Q: The target is a DUF302 domain-containing protein from Burkholderiaceae: MTAQAQNTPHPARTQSLPSRHDFATTVARLKDALASRGLTLFADIDQSAAAEQAGTSLRPTRLFLFGNPKGGTPAMQANPHAAIELPLRAVVWEDDRGATHIDYQDAAGVLSGEYGLQPALVAPLATIRTLLEGVAGNA

The starting binder is a nanobody: QVQLQESGGGLVQAGGSLRLSCAVSGITVSKAIMYWYRQAPGKQRELVAIIVDDGEIAYADSAKGRFTISRDNTKNTVYLQMDNLKPEDTAVYYCNADLGGKDYWGQGTQVTVSS

Computed backbone of the complex, before any changes:
């Protein structure tokens, strides 16, 4: 039986970064980076724990919802439908080889491209890329 | 230490113009995202205009076509030119800077538009 290569597509709206750190360290670094930038962590959802509670399993996967209302509120004022895309979100997950990844939404691109919002209005939301690159150890 | 000092507010008749200034020290305005906000009596503070570090600009719907944000990097100052003013523009106008995730606020300048 031939082992099948892992091909896991993601849409253009989603960006994915490999982390130089293991899962636990990446999670800790992400929480520290949010706190140092004054961003509010609204939710930390352990999807692996949720799977276990439901009688199934999932490799380590944590969903974080975070942000600063100052950055997101103008978007929702300009187009209330944008509220479904906020707050910012990132997922730290471990692949089948034990490597850790950070996935996040290109919120600024989604809001300007799909919700018709002025690029400068949503540009503050794009700063998340630099923050997450630092968490991953790539910057 | 960082300071933002607004000026240029005052009383003006409807249809008139005012230019607000925000003189900034302690940070470089061209490296920050600079905002104008306003807060009318009894209302929530609302965004008026943004100029991003690369010079891109956005306006709230209430300001489009009447207000212009600009930046003078030599003077480290941000401006809000307000034309065709209406009584509904009466508010305290605040300058705000976001640099590296840190927020800095001015004390505000009162704009009063009489009918």
């Amino acid at each position: 039986m031939t082992a099948q290569a892992q091909n896991t597509p993601h849409p253009a709206r989603t960006q994915s970064l490999p982390s130089r750190h293991d899962f636990a360290t990446t999670v800790a670094r992400l929480k520290d980076a949010l706190a140092s930038r004054g961003l509010t962590l609204f939710a930390d959802i352990d999807q692996s724990a949720a799977a276990e509670q439901a009688g199934t399993s999932l490799r380590p996967t944590r969903l974080f919802l975070f942000g600063n209302p100052k950055g997101g509120t103008p978007a929702m004022q300009a187009n209330p439908h944008a509220a479904i895309e906020l707050p910012l979100r990132a997922v730290v997950w471990e692949d089948d080889r034990g490597a850790t990844h950070i996935d996040y939404q290109d919120a600024a691109g989604v809001l300007s491209g799909e919700y018709g919002l002025q690029p400068a209005l949503v540009a503050p939301l794009a700063t998340i890329r630099t923050l997450l690159e630092g968490v991953a150890g790539n910057a | 230490q960082v300071q933002l000092q607004e000026s240029g507010g005052g009383l003006v008749q409807a249809g008139g113009s005012l230019r607000l200034s925000c003189a900034v020290s302690g940070i470089t305005v061209s490296k920050a995202i600079m905002y104008w906000y306003r807060q009318a009596p009894g209302k929530q503070r609302e965004l008026v205009a943004i100029i991003v570090d690369d010079g891109e600009i956005a306006y709230a719907d209430s300001a489009k076509g009447r207000f212009t944000i600009s930046r003078d990097n030599t003077k480290n100052t941000v401006y809000l030119q307000m034309d065709n003013l209406k009584p509904e523009d009466t508010a305290v106008y605040y300058c705000n800077a976001d640099l590296g995730g840190k927020d800095y606020w001015g004390q505000g300048t009162q704009v009063t538009v009489s009918s």

How does it sit on the target?

A: It has no reliably predicted position. All structures and binding effects here are computed, with none measured by experiment. Residues are numbered sequentially along each chain, not by an antibody scheme.

Q: Does combining I33L, I50L and Y59V damage binding?

A: It does; predicted binding suffers. The substitutions reshape two hydrophobic side chains in the binder's CDR1 and CDR2 loops and remove an aromatic ring from CDR2. Neither design has a dependable pose, so contacts cannot explain the loss.

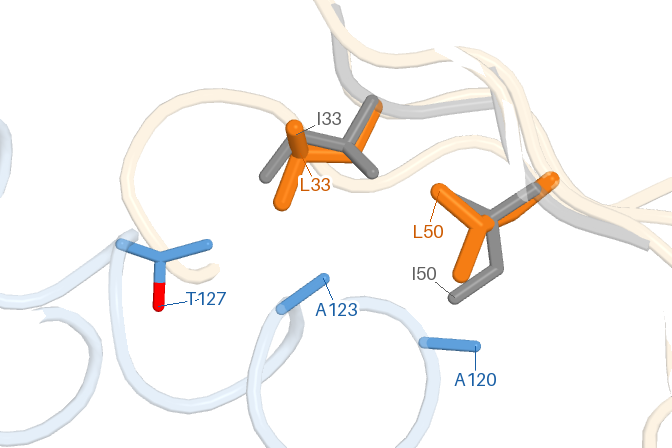
I50L and I33L near target A120, A123 and T127, with the old binder overlaid on the new pose, old side chains gray, new ones orange and target residues blue. Only one of the repeated predictions is pictured each time, with dashes for its possible hydrogen bonds; only those that persist from model to model count as bonds in the text.

Q: Is the N96W and D98E variant a stronger or weaker binder than the start?

A: Weaker, by prediction. In CDR3, a small amide becomes a bulky ring and an acid lengthens by one carbon. The pose remains uncertain, and neither substitution can be blamed alone.

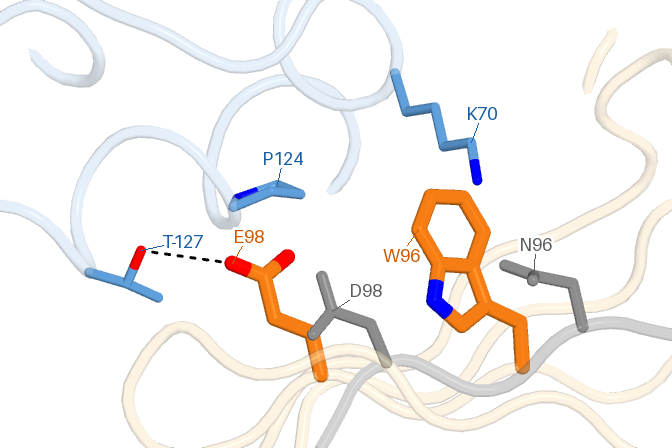
N96W and D98E with target K70, P124 and T127.

Q: Would G100N be expected to raise or lower binding?

A: Neither; it would likely leave binding unchanged. A polar amide replaces a flexible CDR3 glycine without settling the binder's position, so the starting design stays.

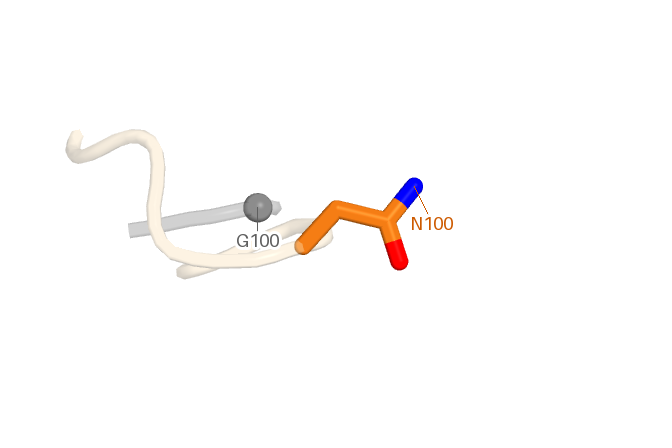
G100N, with no target residue near enough to draw.

Q: How do I33L and Y35N affect recognition of the target?

A: Predicted recognition suffers. In CDR1, one side chain shifts its branch point and another trades an aromatic ring for a short amide. There are no trustworthy contacts to show which matters.

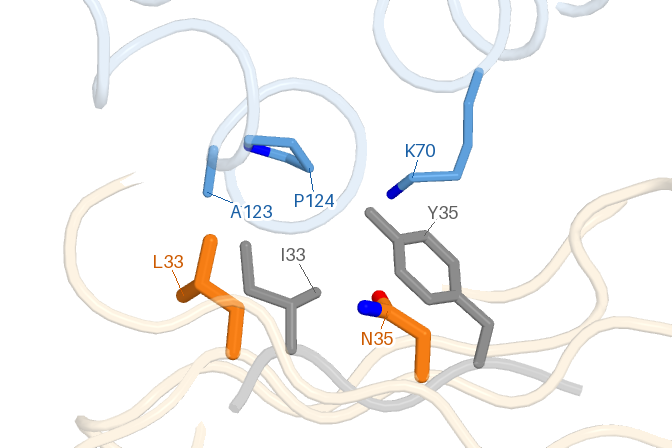
I33L and Y35N with target K70, A123 and P124.

Q: If the starting design acquires I33F, which way would binding move?

A: Upward, the prediction says. A well-defined pose appears, with the binder's F33 resting against P124 and T127 on a target helix. A broad ring plausibly covers the proline and the threonine's methyl group better than isoleucine can. Leucine gives no such pose, though it comes only alongside other substitutions. I33F is carried forward.

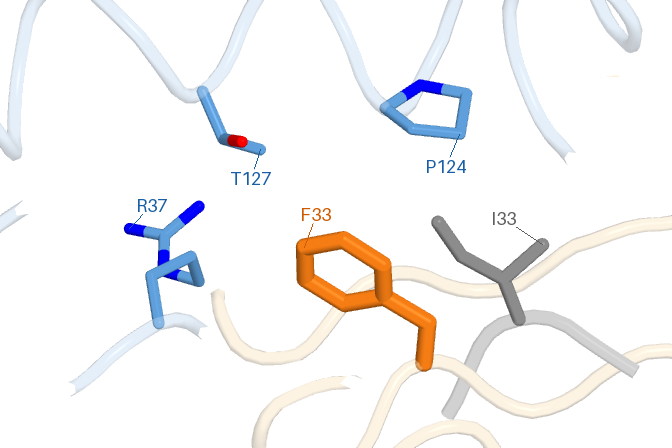
I33F with target R37, P124 and T127.

Q: Does adding I57T, D98E and K102I damage binding?

A: It doesn't; predicted binding improves, and all three are kept. None of the old residues holds a steady contact. Now E98 in CDR3 forms a salt bridge with target K70, probably helped by glutamate's longer reach. T57 in CDR2 grazes target Q118 and A120, while the binder's I102 finds no lasting partner.

The pose also shifts. Binder Y37 meets target K70, binder V52 meets target A120, binder L47 moves from target A120 and L121 to P74, and binder I50 leaves target A123. No single substitution can take the credit, and D98E also belongs to the earlier, weaker variant with N96W.

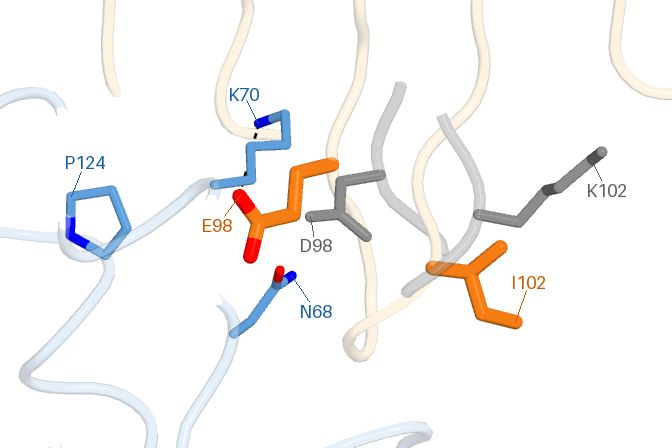
D98E and K102I with target N68, K70 and P124.

Q: Is the G100I variant stronger or weaker than the best design so far?

A: Neither; it is predicted to be about on par. The CDR3 glycine only brushes target R37, whereas isoleucine lies against it. That contact apparently adds little, and the substitution is not adopted.

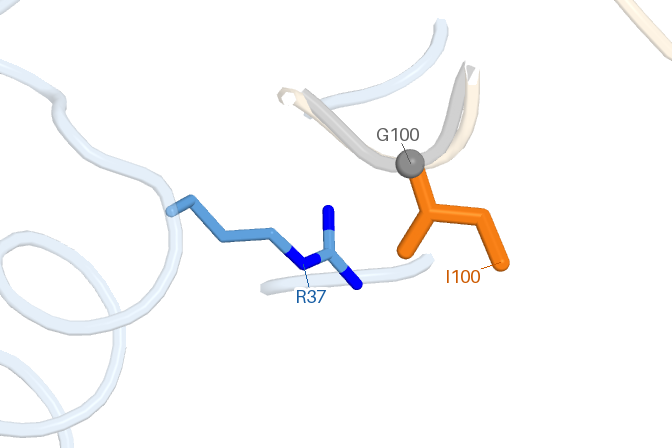
G100I with target R37.

Q: Would F33V, V52M and D103W together be expected to raise or lower binding?

A: Lower it sharply, most likely, and the pose becomes uncertain. F33V removes the ring covering target P124 and T127, V52M lengthens a CDR2 side chain already against target A120, and D103W removes a CDR3 acid that forms a salt bridge with target K70. Any of these could contribute.

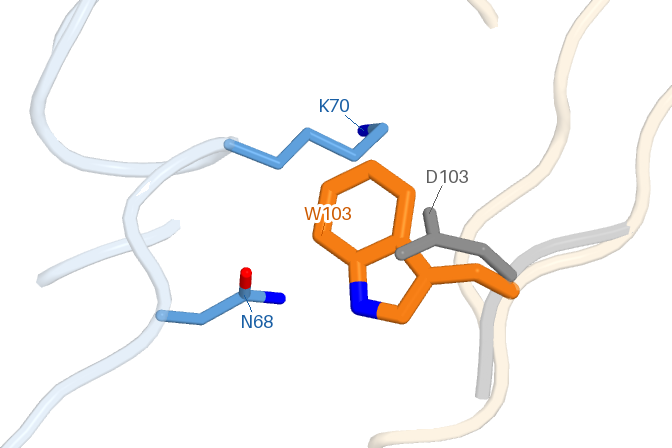
D103W overlaid on the earlier pose, with target N68 and K70.

Q: What is the effect of V52M and G101Q on recognition?

A: Modelled recognition suffers badly, and the binder loses its defined placement. Beforehand, its V52 rests on target A120 and its G101, in CDR3, skims target R37. Methionine may crowd the helix, or polar glutamine may suit the loop's surroundings poorly; the pair leaves this unresolved.

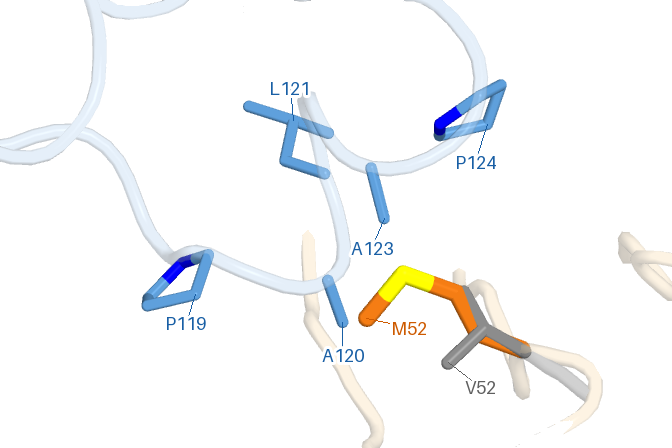
V52M overlaid on the earlier pose, with target P119, A120, L121, A123 and P124.

Q: Suppose the best design so far acquires F33N, G101I and D103E. Where would binding go?

A: Far downward, by prediction, with no reliable pose. Asparagine replaces the ring on target P124 and T127, isoleucine replaces the glycine near target R37, and the acid paired with target K70 lengthens. Lost hydrophobic cover, a stiffer loop or a misplaced charge are all possible causes.

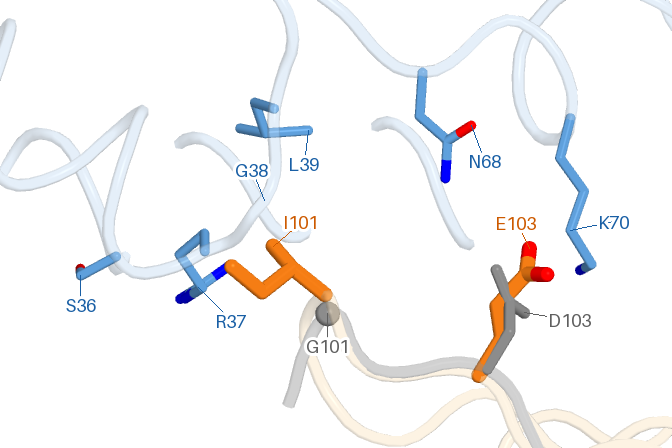
D103E and G101I overlaid on the earlier pose, with target R37, L39, N68 and K70 among the residues drawn.

Q: Does the pair G100I and G101F damage binding?

A: It doesn't; computed binding improves, making this the best design so far. Both glycines merely brush target R37. Now the binder's I100 makes a backbone hydrogen bond to target R37 and lies against R37, T127, T130 and L131. Its F101 nestles among target L39, L88, L125, T127, I128 and L131. Binder F33 also gains target A123, and binder I102 gains target R37.

Burying a ring in this leucine-rich patch is a plausible source of the gain. Since G100I alone changes little, G101F appears to be needed, though it may depend on its new neighbour.

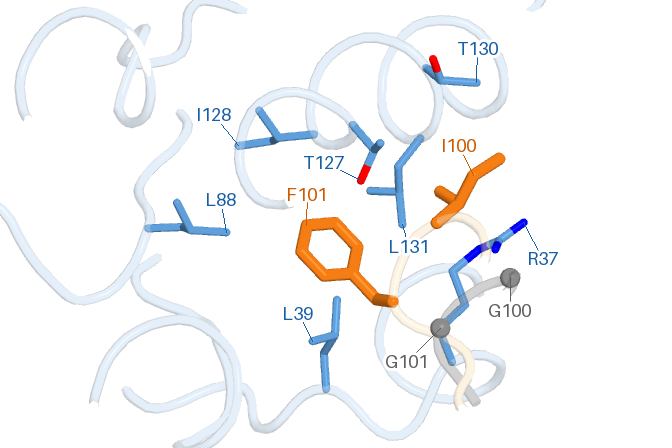
G101F and G100I with target R37, L39, L88, T127, I128, T130 and L131.

Q: Is the E56Y variant a stronger or weaker binder than that design?

A: Much weaker, as modelled, with no settled pose. This CDR2 glutamate hardly touches target A120, so its contacts don't explain the size of the loss. The ring's bulk or the missing charge may matter.

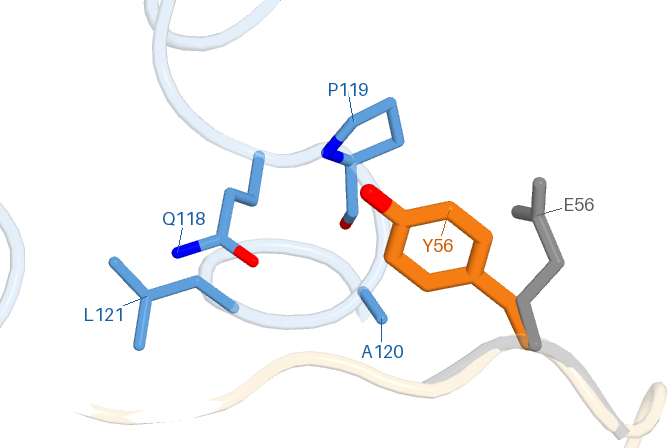
E56Y overlaid on the earlier pose, with target Q118, P119, A120 and L121.

Q: Would Y59R with E98A be expected to raise or lower binding?

A: Lower it greatly, most likely, leaving the pose in doubt. Alanine cannot keep the salt bridge from binder E98 to target K70. Binder Y59 has a backbone hydrogen bond to target Q118, which arginine could in principle retain, but the new charge might disturb that edge of the interface.

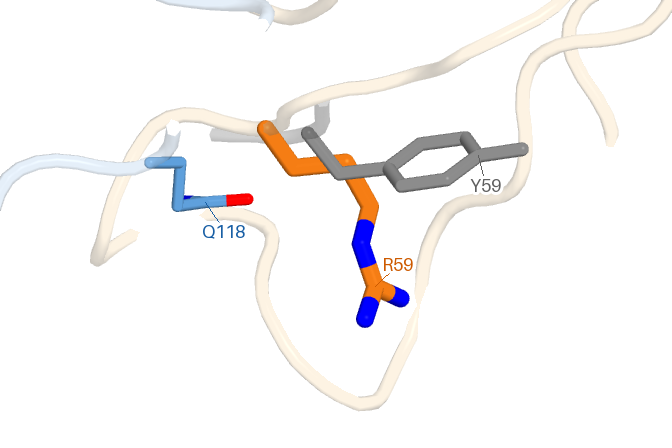
Y59R with target Q118.

Q: What do T57W and I102Y do to recognition?

A: Predicted recognition suffers severely, and no clear pose remains. The binder's T57 lightly touches target Q118 and A120, and its I102 leans on target R37. A large aromatic side chain may not fit at one or both sites.

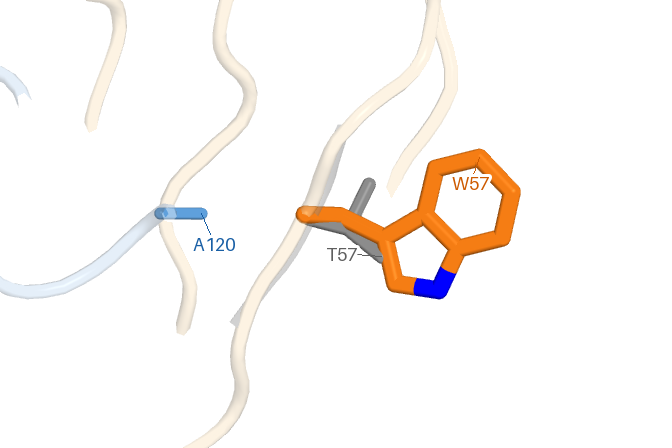
T57W overlaid on the earlier pose, with target A120.

Q: If the best design so far takes on F33D and Y35R, which direction would binding move?

A: Steeply downward, in the prediction, with the placement unresolved. F33D puts a charge where a ring covers target A123, P124 and T127. Y35R replaces a tyrosine that lies along target K70 and hydrogen-bonds to it, and arginine could repel that lysine. Both CDR1 changes look chemically mismatched.

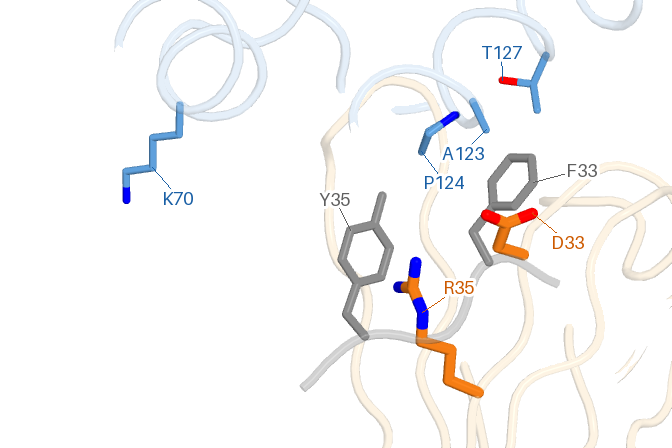
F33D and Y35R with target K70, A123, P124 and T127.

Q: Do T57V, E98W and I100L together damage binding?

A: They do; predicted binding suffers, although a pose survives. Binder V57 grazes target Q118 and A120 just as threonine does. Binder W98 lies against target K70, P124 and T127 but gives up the salt bridge. Binder L100 loses isoleucine's hydrogen bond and all its steady packing.

Elsewhere, target K70 loses its hydrogen bond with binder Y35 and its contact with binder Y37, and binder F101 parts from target L88. The added hydrophobic surface seemingly cannot repay these losses.

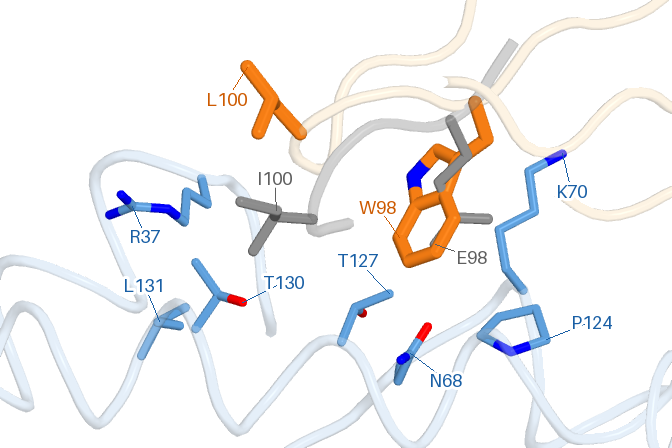
E98W and I100L with target R37, N68, K70, P124, T127, T130 and L131.

Q: Is the V52A and L99I variant stronger or weaker than the best design so far?

A: Stronger, by prediction, and both substitutions are kept. Binder position 52 goes from resting on target A120 to just brushing it, while position 99 in CDR3 skims target R37 either way. The contacts don't explain the gain. A smaller residue at 52 might ease crowding, which would fit the losses in both V52M variants, but no variant isolates that position.

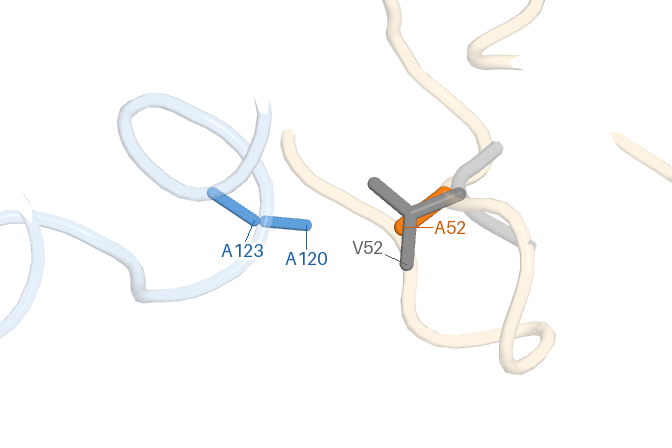
V52A with target A120 and A123.

Q: Would Y35I be expected to raise or lower binding?

A: Lower it drastically, most likely, and the pose is no longer dependable. Isoleucine has neither the hydroxyl to hydrogen-bond with target K70 nor the flat ring to lie along its chain. As a lone substitution, it points directly to this CDR1 tyrosine's importance, without separating those two roles.

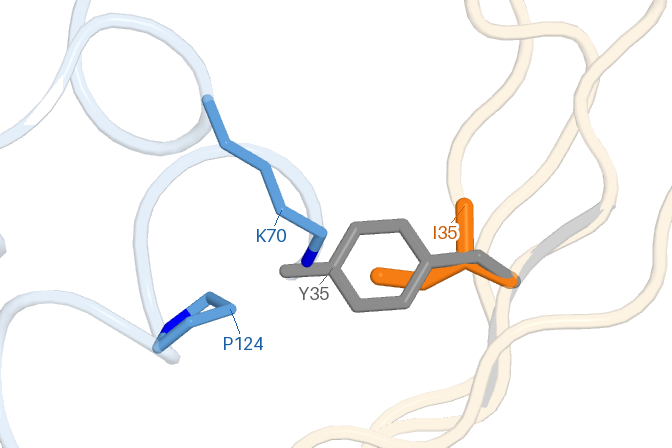
Y35I overlaid on the earlier pose, with target K70 and P124.

Q: Which design is best overall?

A: The one carrying I33F, V52A, I57T, D98E, L99I, G100I, G101F and K102I. It has a confidently modelled interface and is predicted to bind far better than the start.

Its sequence is: QVQLQESGGGLVQAGGSLRLSCAVSGITVSKAFMYWYRQAPGKQRELVAIIADDGETAYADSAKGRFTISRDNTKNTVYLQMDNLKPEDTAVYYCNAEIIFIDYWGQGTQVTVSS

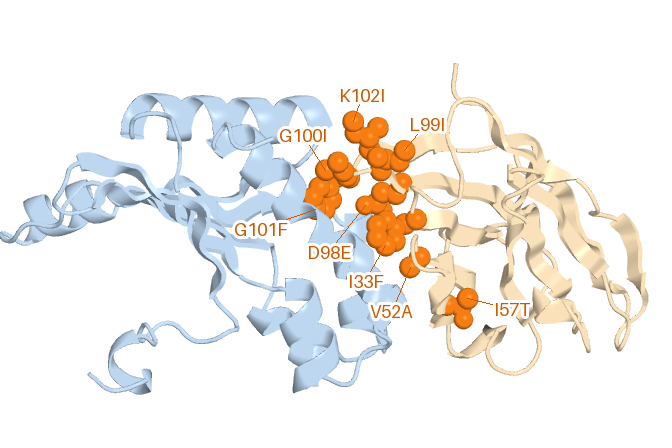
The whole final complex, with the target pale blue, the binder pale orange and side chains that differ from the start as orange spheres.

Q: What does this target want from a binder?

A: The predictions favor hydrophobic cover along the target's helical face: an aromatic F33 over target A123, P124 and T127, a branched I100 against target R37, T130 and L131, and an aromatic F101 in the patch around target L39, L88 and I128.

They also favor surrounding target K70. The binder's E98 and D103 supply negative charge, its Y35 and N96 supply hydrogen bonds, and its Y35, Y37 and W105 supply rings for the lysine to rest against. In CDR2, I50 and A58 meet target A120 and Y59 makes a backbone hydrogen bond to target Q118, while framework L47 covers target P74.

On the binder, they favor keeping Y35 and E56, where isoleucine and tyrosine respectively are each very costly alone. Less certainly, because the substitutions come in groups, they argue against bulky residues at 52 and 57, giving up the ring at 33, and removing the acids at 98 and 103.